# Shaping a minibinder for a phage head-tail connector protein

How can a small protein cover greasy side chains while also satisfying the charges around them? The site on this target, a putative head-tail connector protein from unclassified Caudoviricetes, poses that problem: its mostly helical surface mixes leucines, methionine and aromatic rings with lysines and acids. Every structure and outcome here reflects a computer model's view of the interface, and none comes from an experiment.

Target sequence: MADNDAFYTLEQLKKQCRVDWSDDDEMIQLYGDTAFEAVSTYLDRKIIPESQTPVDFTEVAYNKKIKMAIFLITDDLYNNRGSQNDYQIYENAALKLLLDPMKRLYIGISA

Starting binder, 64 residues: SESEEEDELLLQEIKANLRELRAQGGPGLAEIIEANAERGVEILREEEEEEEEERRRKEEEARQ

A model of the two together, with the target as the first chain:
């Protein structure tokens, strides 16, 4: 399990969700970690700390666009609890357009 | 500063994507997403300001 403290803090997630109480801390942390995994899955790349250099196309360095995506997904999960569907970035055009330039490219696709 | 310009450009990119969605008959939630993005950019700005302040403090200490 990845340690996500290098990417965001619970305090940042709570500010994004407009929460200043502690009753929902565990749930908000879960939504943030869920958002992290959703972005990583969408990109089909492992997100590594900003200070590190990707080994190859299977990795992407953390950046502001990824952080914004995590914030927006966390906010949506927290404030729209009770949604019937798992969160899908493909259904949010703003997130899709933000993230698409960073998606993993597959070598030899036309061959 | 350059960081502030980068954050504003990121916010404008998100807003442009949302306006395109609305023009194509996109969902009514676009306004909520826009407001959430504004809050998210503010958090980024706060983080950048704290990092700049820490850098200036370390530079001042190094001169002594």

Each variant is compared with the parent, the best design so far. Substitutions are always in the binder.

## Leu10Met

Is Leu10Met, in the first helix, tolerated without loss of affinity? No, predicted affinity falls. Neither this variant nor the starting design can be placed reliably on the target, so contacts cannot explain the difference. Leucine stays.

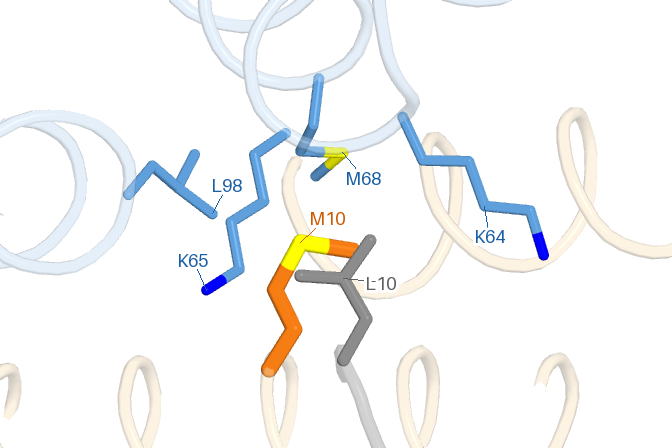
Leu10Met with target Lys64, Lys65, Met68 and Leu98, showing the old side chain in gray, the new in orange and target residues in blue. Each close-up shows one of several predicted models, with close polar atoms joined by dashes; a bond that most other predictions lack is treated as absent in the text.

## Arg22Gly

Does Arg22Gly, in the loop between the helices, help or hurt? It helps predicted binding, and this variant becomes the parent. The binder now has a defined placement, although Gly22 makes no consistent target contact. Glycine can adopt backbone angles that other residues find difficult, so it may ease the turn.

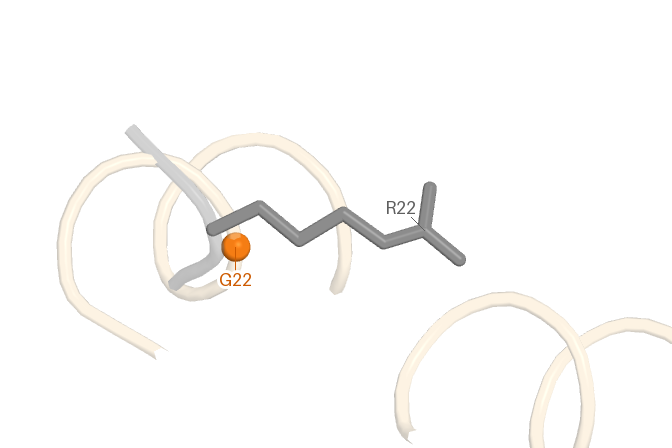
Arg22Gly, with no target residue close enough to draw.

## Leu21Pro

Compared with the parent, does Leu21Pro bind better? No, predicted binding declines sharply. Leu21, at the end of the first helix, rests against target Ala93 and Ala94, while the proline variant has no reliable placement. Proline lacks a backbone NH and probably distorts the helix end. Leucine is kept.

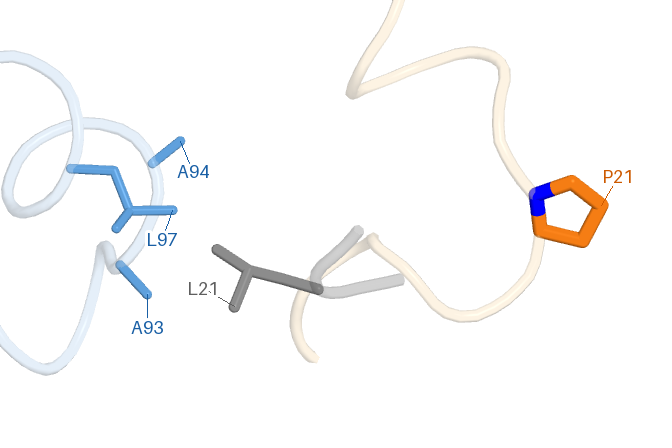
Leu21Pro, laid onto the parent's pose, with target Ala93, Ala94 and Leu97.

## Asn17Lys

Does Asn17Lys strengthen binding? No, modelled binding stays about the same. In the first helix, Asn17 touches target Ala94 and Leu97, whereas lysine touches Ala93. These nonpolar neighbors offer the new charge no partner, and gains and losses elsewhere may offset each other. The parent stands.

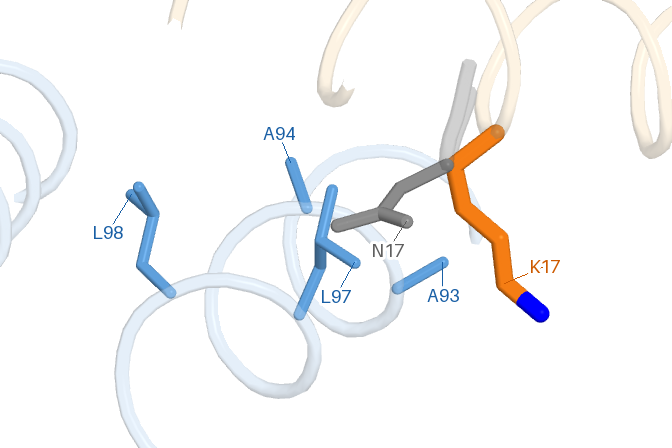
Asn17Lys with target Ala93, Ala94, Leu97 and Leu98.

## Leu29Ile and Ile33Leu

Is pairing Leu29Ile with Ile33Leu, both in the second helix, positive, negative or null for affinity? Strongly positive, by prediction, and both carry forward.

Leu29 has no consistent target contact, but Ile29 meets target Asp86, Tyr87 and Tyr90. Ile33 only grazes target Asn92, but Leu33 nestles against Leu72, Tyr87, Tyr90 and Glu91. Binder Leu18 and Leu21 also gain contact with target Tyr90. The two amino acids are isomers, so branching shape probably improves the fit around the tyrosines, though neither substitution can be credited alone.

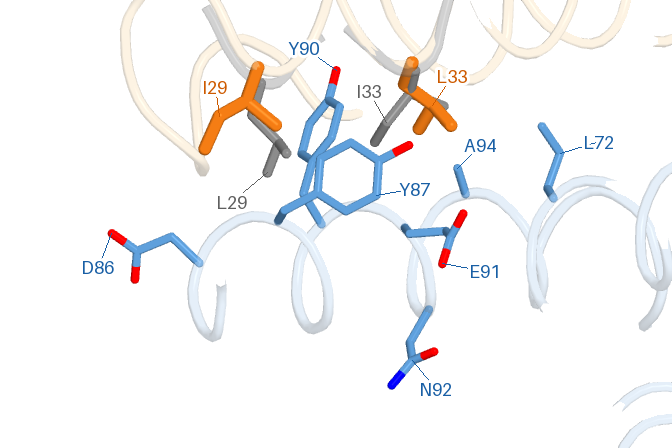
Leu29Ile and Ile33Leu with target Leu72, Asp86, Tyr87, Tyr90, Glu91, Asn92 and Ala94.

## Val41Ile

Does affinity survive Val41Ile, in the second helix? Yes, it is predicted to be essentially unchanged. Both side chains lie against target Met68, so the extra carbon apparently fits without adding much. Valine stays.

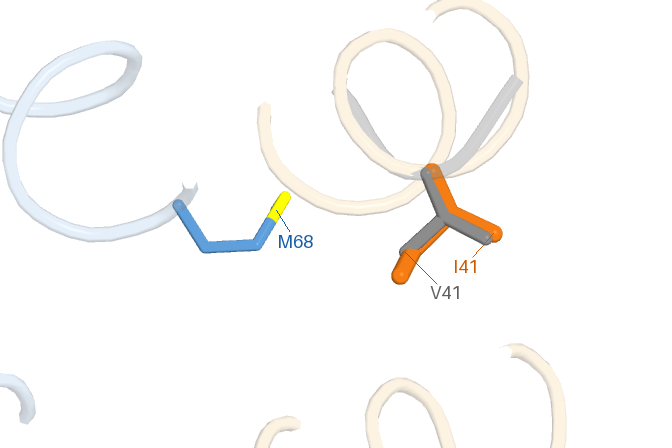
Val41Ile with target Met68.

## Leu10Glu

Does Leu10Glu help or hurt? It hurts predicted binding badly and is dropped. Leu10 lies against target Lys64 and Met68, while glutamate keeps only Lys64. Binder Glu6 and Glu13 also lose their salt bridges to target Lys64 and Lys65, respectively. Despite the nearby lysines, this position seems to need nonpolar bulk, and the earlier methionine result suggests that shape matters too.

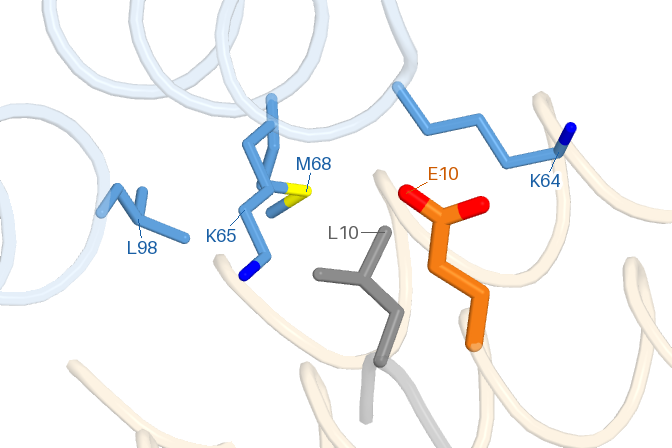
Leu10Glu with target Lys64, Lys65, Met68 and Leu98.

## Asp7Thr

Does Asp7Thr, early in the first helix, improve on the parent? Yes, computed binding improves, making this the new parent. A salt bridge to target Lys64 becomes a hydrogen bond, and binder Ser3 gains hydrogen bonds to the same lysine. Exposed salt bridges are often worth little, and a small neutral partner may let this acid-rich helix settle more comfortably.

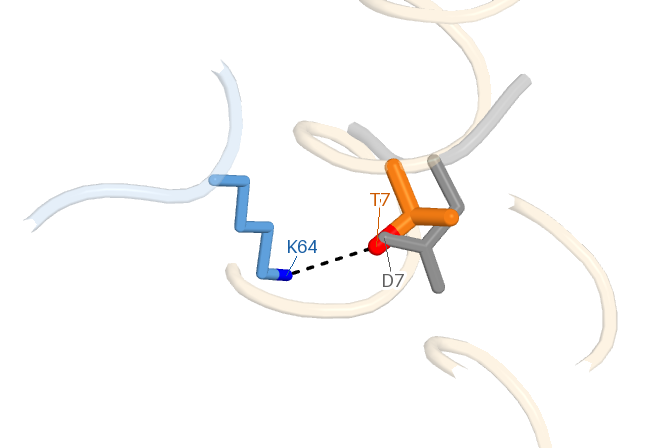
Asp7Thr with target Lys64.

## Thr7Trp

Does Thr7Trp strengthen binding? No, predicted binding is much weaker. Tryptophan leans on target Lys64 without threonine's hydrogen bond, and the backbone hydrogen bond between binder Ser3 and that lysine disappears. The large ring probably disrupts this polar arrangement, so threonine stays.

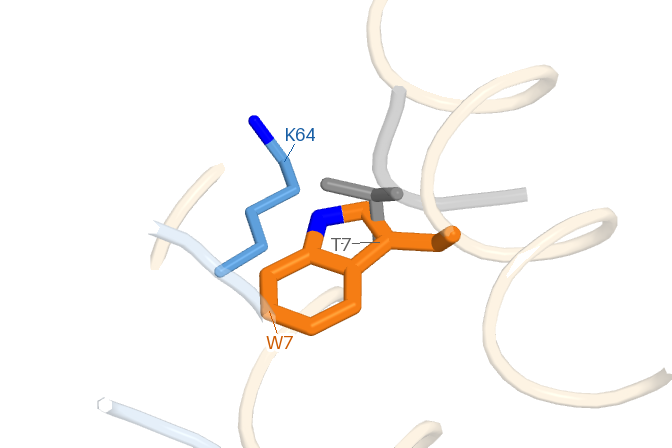
Thr7Trp with target Lys64.

## Leu21Ala

How does Leu21Ala rate for affinity? Negative, most likely, according to the model. Leu21 now spans target Tyr90, Ala93, Ala94 and Leu97, but alanine reaches only Ala93 and Ala94. Alanine suits helices well, so lost nonpolar coverage is the likelier cause. The parent is retained.

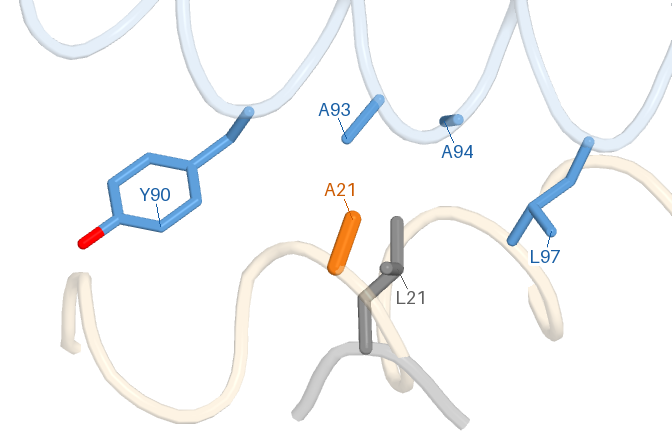
Leu21Ala with target Tyr90, Ala93, Ala94 and Leu97.

## Gln24Lys

Is Gln24Lys, in the loop, tolerated? Yes, with predicted affinity about unchanged. Both residues rest on target Tyr90, which suggests that a slender, flexible side chain serves whether or not its tip is charged. Glutamine stays.

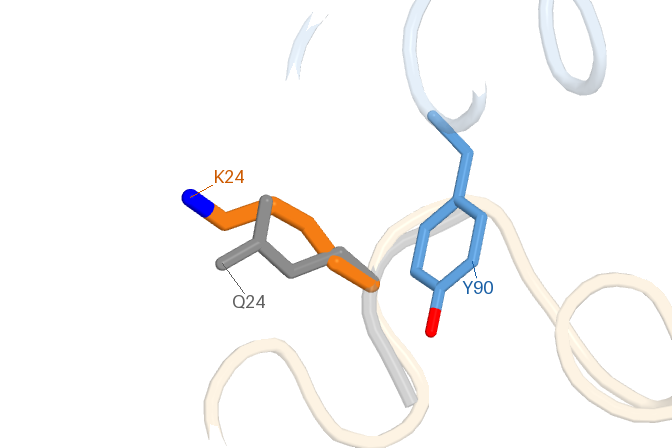
Gln24Lys with target Tyr90.

## Leu33Ala

Does Leu33Ala help or hurt? It hurts in the prediction and is not kept. Alanine still touches target Tyr87 and Tyr90 but falls short of Leu72 and Glu91. Binder Gly22 and Gln24 also lose their contacts with target Tyr90. Leucine's reach appears to hold this region together, although the result does not apportion the earlier paired gain.

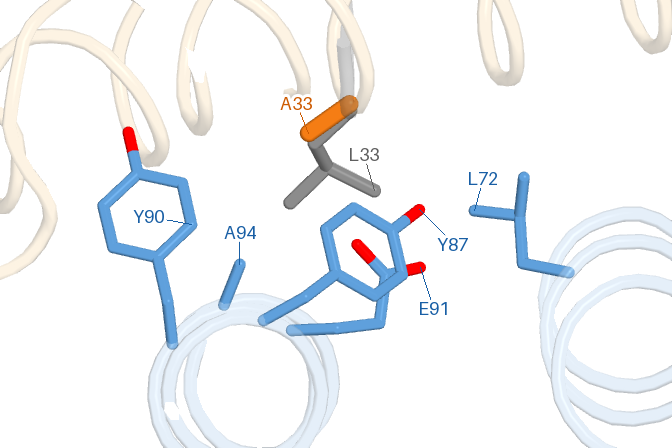
Leu33Ala with target Leu72, Tyr87, Tyr90, Glu91 and Ala94.

## Ala37Gly

Does Ala37Gly bind better than the parent? No, predicted binding drops steeply, and the binder's placement becomes uncertain. Ala37 only brushes target Met68 and Leu72, so direct contact explains little. Glycine's flexibility may destabilize the middle of the second helix. Alanine remains.

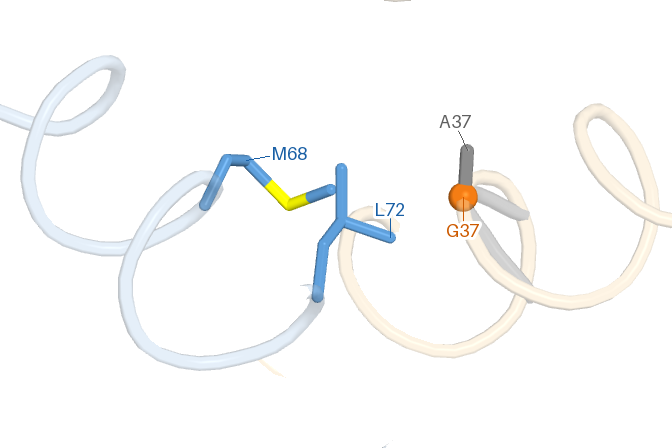
Ala37Gly with target Met68 and Leu72.

## Arg39Trp

Does Arg39Trp, in the second helix, strengthen binding? No, modelled binding is far weaker. Arg39 forms a salt bridge with target Asp75 and a hydrogen bond to the backbone of target Gln16, despite lying against the like-charged target Arg18. Tryptophan contacts target Lys15, Gln16 and Arg18 and hydrogen bonds to the Lys15 backbone, but it cannot replace the salt bridge. That loss probably outweighs any relief from repulsion, and arginine stays.

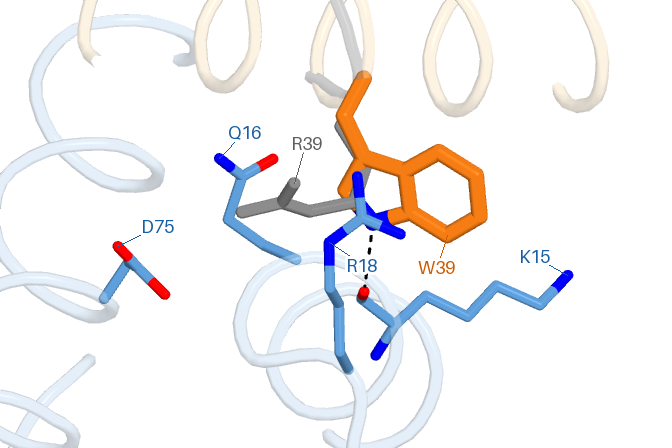
Arg39Trp with target Lys15, Gln16, Arg18 and Asp75.

## Leu21Met

Is Leu21Met positive, negative or null? Most likely negative for predicted affinity. Methionine keeps target Tyr90, Ala93 and Ala94 but misses Leu97, and binder Leu18 and Gly22 lose their backbone hydrogen bonds with target Tyr90. Similar size is apparently not enough without leucine's branched shape, so the parent stands.

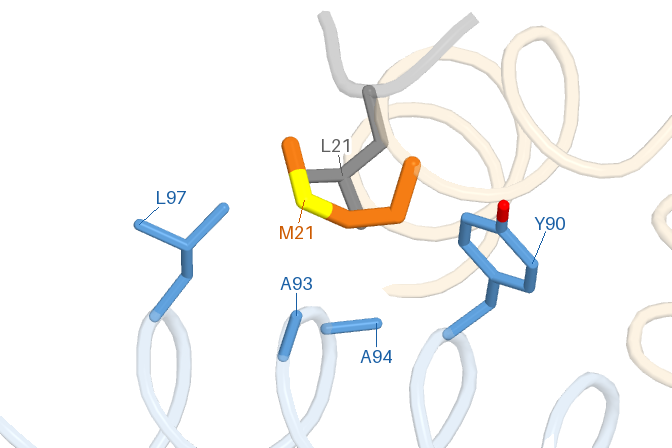
Leu21Met with target Tyr90, Ala93, Ala94 and Leu97.

## Gln24Tyr

Can the loop take Gln24Tyr without losing affinity? No, the predicted loss is large. Glutamine's snug contact with target Tyr90 gives way to a backbone hydrogen bond, and binder Leu33 loses touch with target Leu72. Since lysine is tolerated here, the rigid ring is the likely problem. Glutamine is kept.

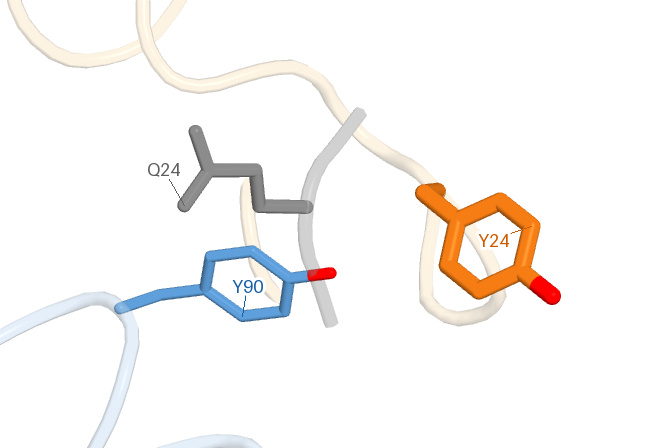
Gln24Tyr with target Tyr90.

## What the target wants from a binder

The best design carries Asp7Thr, Arg22Gly, Leu29Ile and Ile33Leu. It has a confidently modelled interface and is predicted to bind far better than the start.

Final sequence: SESEEETELLLQEIKANLRELGAQGGPGIAEILEANAERGVEILREEEEEEEEERRRKEEEARQ

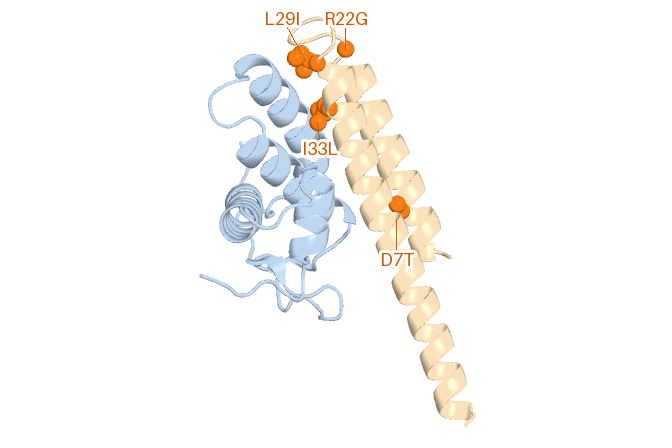
The final complex, with the target in pale blue, the binder in pale orange and side chains that differ from the start as orange spheres.

The predictions favor branched nonpolar side chains around target Tyr87 and Tyr90, supplied by binder Leu18, Leu21, Ile29 and Leu33. The neighboring binder loop does well with glycine at 22 and a slender residue at 24. Target Met68 is covered by binder Leu10, Val41 and Leu44, with isoleucine equally acceptable at 41.

Among polar contacts, the predictions favor binder Thr7 beside target Lys64 and binder Arg39 paired with target Asp75. Binder Glu13, Glu46, Glu47 and Glu48 also form modelled salt bridges with target lysines, though no variant tests them directly.

The changes to avoid, by prediction, are large aromatic rings at binder positions 7, 24 and 39, an acid at 10, methionine at 10 or 21, alanine at 21 or 33, and helix-weakening residues such as proline at 21 or glycine at 37.